# Designing a minibinder for ribosome-binding factor A

The target is ribosome-binding factor A from Candidatus Falkowbacteria, or possibly one domain of it. Its binding site spans a helix near the N-terminus, neighbouring strands and loops, and the C-terminal helix.

Target sequence: MSLRTEQFSKLLKRELGEYFLKEIEFPNGCFATITRINVAPDLKYGEVWLSILPEKFVPVALKTISKRIHGFEKKFFKKSSSKFIPKLIFKLDTGESEAEEVERLIAQIQDESNSIK

Starting binder, 94 residues: SVKDLAKFVVHVSYIILRELAKRAGPEEVEKLLEIKRLIKEVEKEIEKPEIDEKELFRLLKKLIFEVSLEAEDLEEYKGEIEKLGKLVEKAEKQ

Folding the sequences together gives this model.
């Protein structure tokens, strides 16, 4: 991922996350958030990964997001120096790998600390 | 349900902890381990036959607080952390 693409993905995640917090009301008992955004190198597509719990709310949460995404795209376009906004593709993030990756990263830091000593 | 909320808080906390661990050096390891310990305590509480909701809310608030302190510089997750705090506060009042 290029530096330009990475910086754009961070901006998009921050702005979309703020929009979700302020402008989107999910059904009672539905918890939804953006876990990561991957923007294609040509900036034409952005994958927006979502965590939605409980799973039974997935269809209605996606519908709610779909209804409100047009407002976000309009606001984001005005703030962006780019005249183009990526087409957003929403995907479900199951979160299965995060715990294992955390364990690996912490172990690596500890091994580096022992090597220095 | 309070269990579903706790699972959501755990999930988001793991995502943020991963990002913190990518940036961390040896001097941050104890803070990362404390956050991981809190996540494990939440997971243990929600798997009990009878959940102690008072203890669960205490753990959730402590977890969110520790995550917010360590993730102060992660601008792209600031909204998610704020959301977690508001969700827990709202659920506790019910």
């Amino acid at each position: 991922m290029s530096l330009r693409t990475e910086q754009f993905s961070k901006l998009l995640k921050r702005e979309l996350g703020e929009y979700f917090l302020k402008e989107i009301e999910f059904p009672n008992g539905c918890f939804a958030t953006i876990t990561r955004i991957n923007v294609a190198p040509d900036l034409k597509y952005g994958e927006v990964w979502l965590s939605i719990l409980p799973e039974k709310f997935v269809p209605v949460a996606l519908k709610t997001i779909s209804k409100r995404i047009h407002g976000f795209e309009k606001k984001f376009f005005k703030k962006s120096s780019s005249k183009f906004i990526p087409k957003l593709i929403f995907k479900l993030d199951t979160g299965e790998s995060e715990a294992e990756e955390v364990e690996r990263l912490i172990a690596q830091i500890q091994d580096e600390s022992n090597s220095i000593k | 349900s309070v269990k579903d909320l706790a699972k959501f808080v755990v999930h988001v906390s793991y995502i943020i902890l991963r990002e913190l661990a990518k940036r961390a050096g040896p001097e941050e390891v104890e803070k990362l381990l404390e956050i991981k310990r809190l996540i494990k305590e939440v997971e243990k509480e929600i798997e009990k036959p009878e959940i102690d909701e008072k203890e669960l809310f205490r753990l959730l608030k402590k977890l969110i607080f520790e995550v917010s302190l360590e993730a102060e510089d992660l601008e792209e997750y600031k909204g998610e952390i704020e959301k977690l705090g508001k969700l827990v506060e709202k659920a506790e009042k019910q």

Every structure and outcome here is a computational prediction, untested by experiment. Mutations are always in the binder, and each variant is built from and compared with the working design, the best so far.

## H11->T, A21->Y, E80->M

Q: Does predicted binding rise after these mutations?

A: No, it falls. Binder H11 hydrogen-bonds to target S51, which the shorter threonine only grazes, and methionine gives up E80's salt bridge to target K13. These polar losses may outweigh the tyrosine's wider packing on the C-terminal helix.

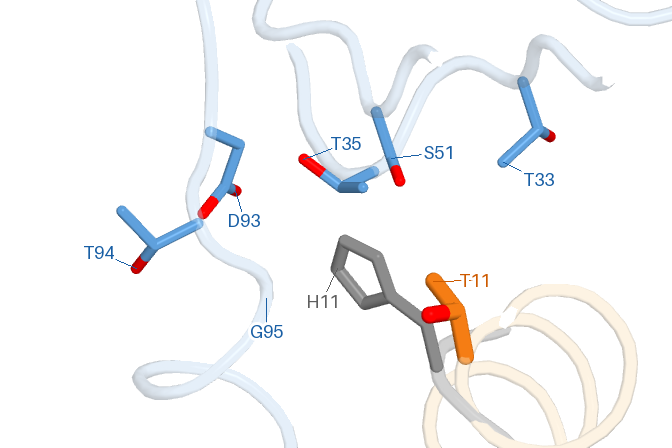
H11->T near target S51 and G95, with the old side chain gray, the new one orange and target residues blue. Here and below, any dashes link polar atoms that lie close in one sampled model; a bond that most other predictions lack is treated as absent in the text.

## K7->E, F8->K

Q: In which direction, if any, does modelled binding move?

A: Sharply downward, and the binder can no longer be placed reliably. Binder K7 hardly meets the target, but F8 rests on target F31, A32 and T33. Putting a charge on this largely nonpolar patch is the likelier cause.

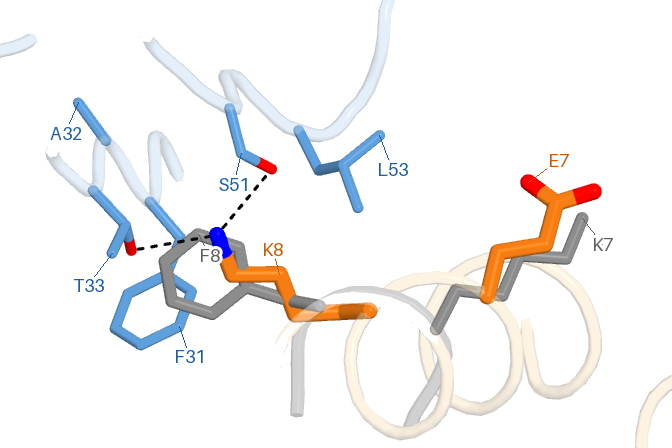
F8->K and K7->E near target F31, A32, T33 and L53.

## K36->L, E76->G, L87->I

Q: Are these mutations harmful or helpful to the predicted complex?

A: Harmful. Leucine loses K36's salt bridge to target E103, although binder K40 picks one up. Glycine keeps the backbone hydrogen bond to target K13 but loses E76's packing on target K10 and K13, and isoleucine only brushes target F31. Thinner packing may explain the decline.

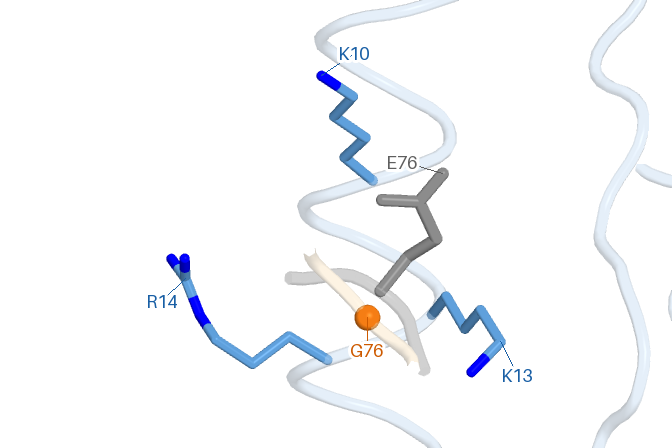
E76->G near target K10, K13 and R14.

## G79->P, K83->N

Q: Is the expected effect on affinity enhancing, neutral or detrimental?

A: Strongly enhancing, and both mutations enter the working design. Glycine makes little contact, whereas proline's ring nestles against target R14, G17 and E18, and binder E75 gains a salt bridge to target R14. Asparagine stays on target L21 but drops the lysine's hydrogen bond to the target A32 backbone. Proline plausibly fills a gap, though its effect is not isolated.

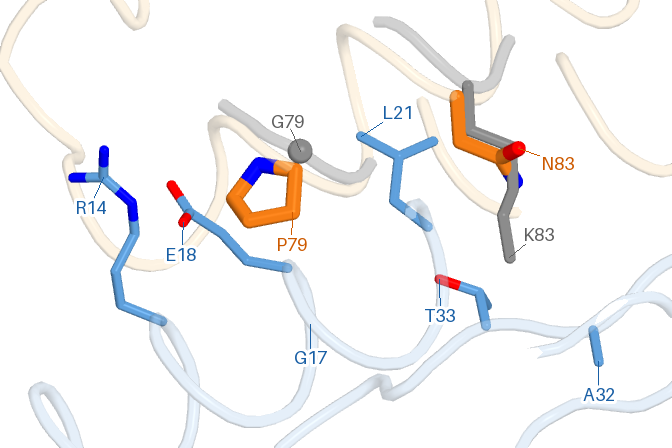
K83->N and G79->P near target R14, G17, E18 and L21.

## H11->N, N83->M

Q: Does this variant leave predicted affinity intact?

A: No, affinity drops. Methionine adds contact with target T33, but asparagine at binder position 11 loses the hydrogen bond to target S51. Like threonine earlier, it may lack histidine's reach.

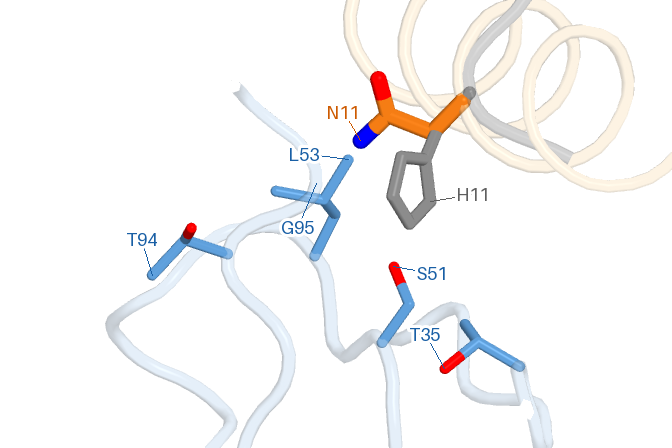
H11->N near target S51, L53 and G95.

## D4->G, P79->R

Q: Does computed binding rise here?

A: No, it falls steeply. Glycine loses D4's contact with target P54. Arginine forms a salt bridge with target E18 but abandons proline's packing on target R14 and G17, and binder E75 and E76 lose polar links. A close fit here seems worth more than the new charge pair.

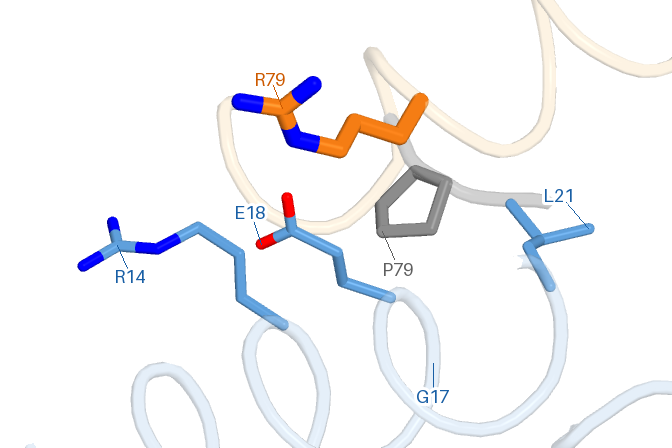
P79->R near target R14, G17 and E18.

## A21->L, V29->L, K36->R

Q: Which way, if at all, does predicted binding shift?

A: Upward, and all three mutations are kept. Binder L21 extends alanine's contact with target L105 to V102 and I106. Binder L29 covers target I106 and Q110 as well as I109, and arginine keeps the salt bridge to target E103 while leaning on I106. The gain probably reflects fuller coverage of this hydrophobic helix face.

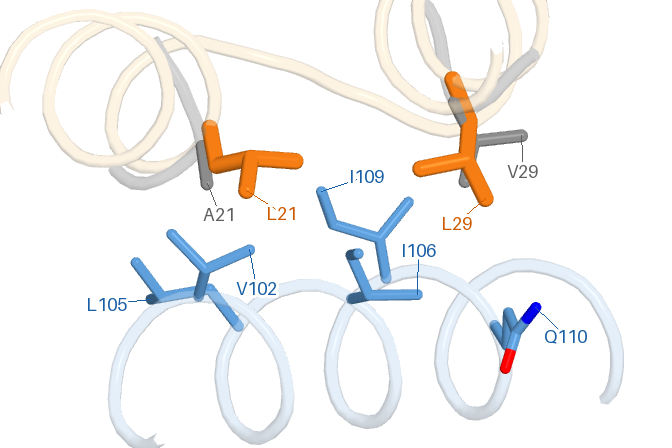
A21->L and V29->L near target V102, L105, I106, I109 and Q110.

## L17->K, K22->R, L87->M

Q: Do these mutations help or harm the modelled complex?

A: They harm it badly. The contacts of the mutated residues change little, but lysine now sets a charge against hydrophobic target V102, which may be costly. Binder P26 also slips off target I109 and S113.

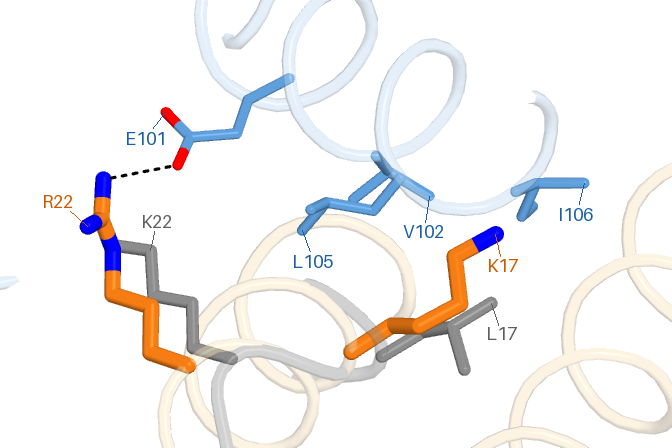
L17->K and K22->R near target E101, V102 and L105.

## Y14->F, E80->Q, N83->R

Q: How should the predicted effect on affinity be classified?

A: Strongly detrimental. Phenylalanine keeps tyrosine's packing on target A99 and V102. Glutamine trades the salt bridge with target K13 for a hydrogen bond to the target I34 backbone, and arginine bonds to the target A32 backbone. Binder E76 loses its backbone bond to target K13, but the contacts do not clearly explain so large a fall.

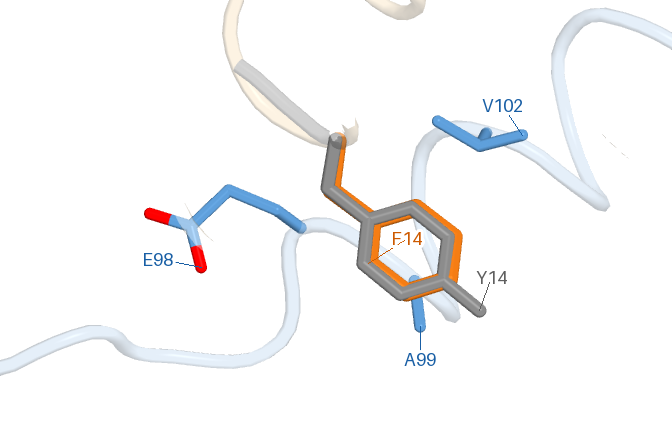
Y14->F near target E98, A99 and V102.

## Y77->S, P79->H

Q: Is modelled affinity preserved?

A: No, it declines. Histidine touches the same target residues as proline, plus L21, while serine loses most of Y77's packing on target K13. The missing aromatic ring may be responsible, or histidine may fit less snugly.

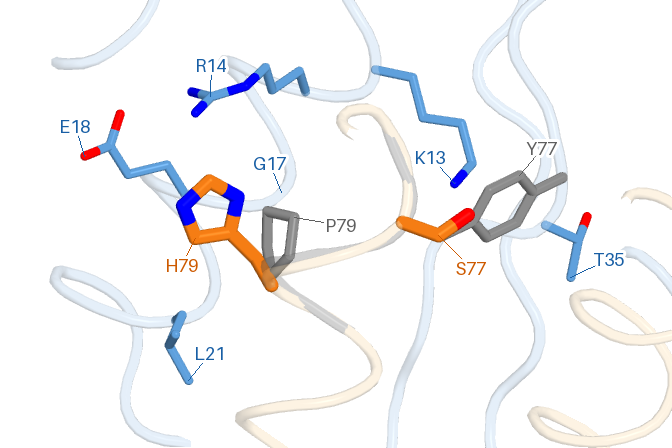
P79->H and Y77->S near target K13, R14, G17 and E18.

## R18->K, E80->N, L87->N

Q: Is binding predicted to rise?

A: Yes, it rises, and the working design takes all three mutations. Lysine moves the salt bridge from target E101 to E98, and binder N87 stays on target F31. Binder N80 replaces a salt bridge with hydrogen bonds to target K13, T33 and the I34 backbone. This short amide may help by tying the target's helix and strand together, though credit is shared.

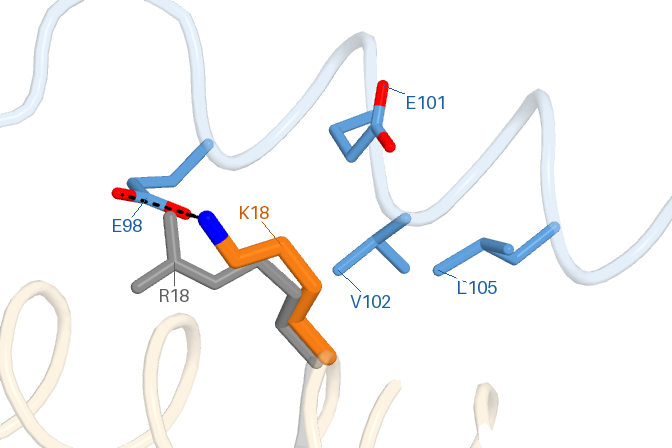
R18->K near target E98 and E101.

## R23->K, L29->K, N80->A

Q: What is the direction of any change in expected binding?

A: Steeply downward. Binder K23 escapes arginine's like-charge encounter with target K10, but alanine erases N80's hydrogen bonds. Binder K29 bonds to target S113 while leaving I106 and Q110. Those losses probably dominate.

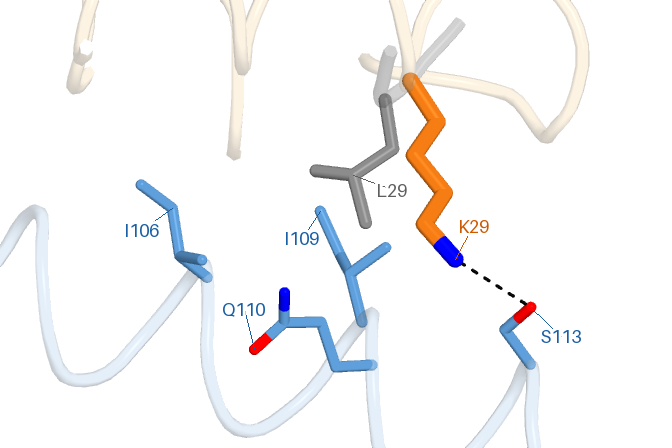
L29->K near target I106, I109, Q110 and S113.

## L29->A, N80->A

Q: Is this pair helpful or harmful in the prediction?

A: Very harmful. Binder A29 reaches only target I109, and A80 cannot make asparagine's side-chain hydrogen bonds. With binder R23 untouched, the fall suggests that L29, N80 or both matter greatly.

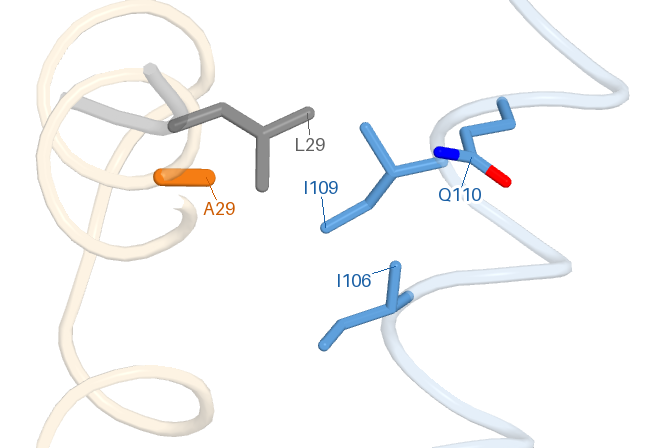
L29->A near target I106, I109 and Q110.

## L5->Y, V12->A, N83->F

Q: Do these mutations enhance, reduce or spare computed affinity?

A: They reduce it. Tyrosine replaces leucine on target F31, and phenylalanine reaches F31 too, while alanine loses a faint contact with target T33. Binder D4 leaves target F31 and binder K90 loses its hydrogen bond to target N28, so the added rings may crowd this edge.

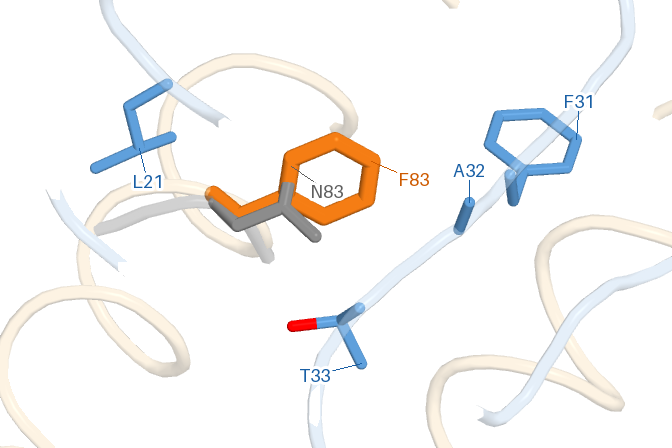
N83->F near target L21 and F31.

## L17->Y, K22->H

Q: Does predicted affinity remain intact?

A: Yes, it is about the same, and the working design is unchanged. Tyrosine takes over leucine's packing on target V102, and histidine takes over lysine's on target L105. Given the earlier lysine result, binder position 17 may simply need an uncharged packing surface.

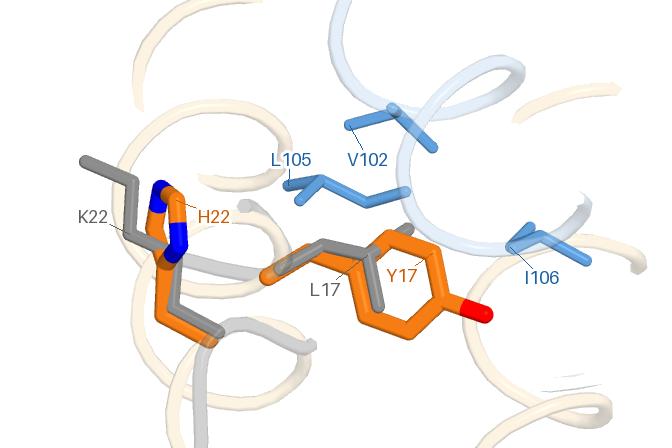
L17->Y and K22->H near target V102, L105 and I106.

## L21->A, L33->K

Q: Does modelled binding increase?

A: No, it stays roughly flat, so neither mutation is kept. Alanine retreats to target L105 alone, and lysine swaps packing on target I106 for a hydrogen bond to Q110. Binder L32 returns to target I106, perhaps compensating, so leucine at binder position 21 appears dispensable in this setting.

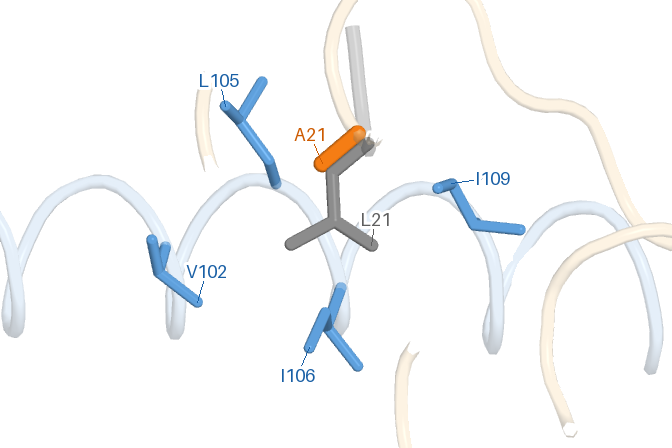
L21->A near target V102, L105 and I106.

## I15->T, L33->F

Q: In which direction does predicted binding move, if any?

A: There is no clear change, and the working design stands. Threonine loosens isoleucine's contact with target T35 and E98, while phenylalanine keeps leucine's place on target I106. Both positions appear fairly tolerant, unless the effects cancel.

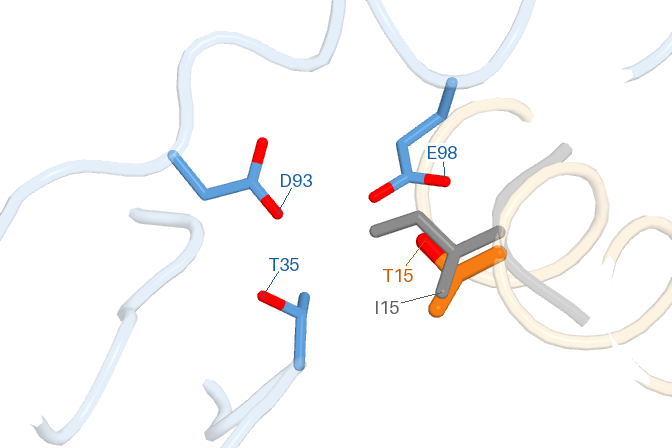
I15->T near target T35, D93 and E98.

## The final design

The best design is the R18->K, E80->N, L87->N variant, which also carries G79->P, K83->N, A21->L, V29->L and K36->R. It is predicted to bind far better than the starting binder, with a confidently modelled interface.

Final sequence: SVKDLAKFVVHVSYIILKELLKRAGPEELEKLLEIRRLIKEVEKEIEKPEIDEKELFRLLKKLIFEVSLEAEDLEEYKPNIENLGKNVEKAEKQ

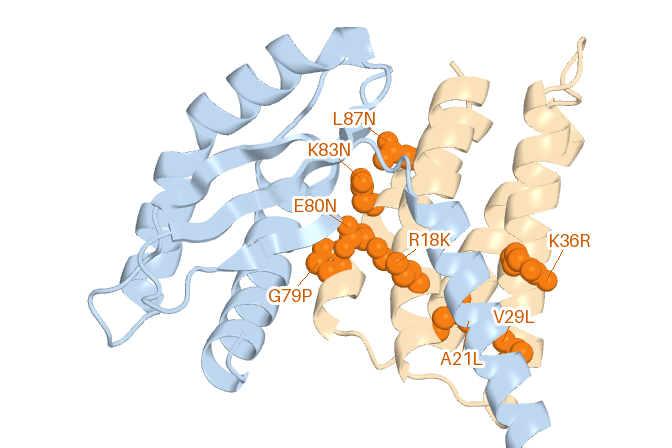
The whole final complex, with the target pale blue, the binder pale orange and side chains that differ from the start as orange spheres.

## What this target wants

Because mutations come in groups, preferences at single positions are inferences. On the target's strands, the predictions favor an aromatic binder F8 against F31, A32 and T33, and binder H11 hydrogen-bonding to S51. Near the target's N-terminal helix, they favor a compact binder P79 against R14, G17 and E18, and binder E76 and Y77 packed on K13. They also favor binder N80 linking target K13 to T33 and I34, and a small polar residue at binder position 83.

Along the target's C-terminal helix, the predictions favor uncharged bulk at binder position 17 on V102, and binder L29 on I106 and I109. Positive side chains at binder positions 18 and 36 pair with target E98 and E103. Binder positions 15, 21, 22 and 33 look more forgiving.

The predictions argue against lysine at binder positions 8, 17 and 29, shortening H11 or Y77, replacing P79 with larger residues, and trimming L29 and N80 to alanine.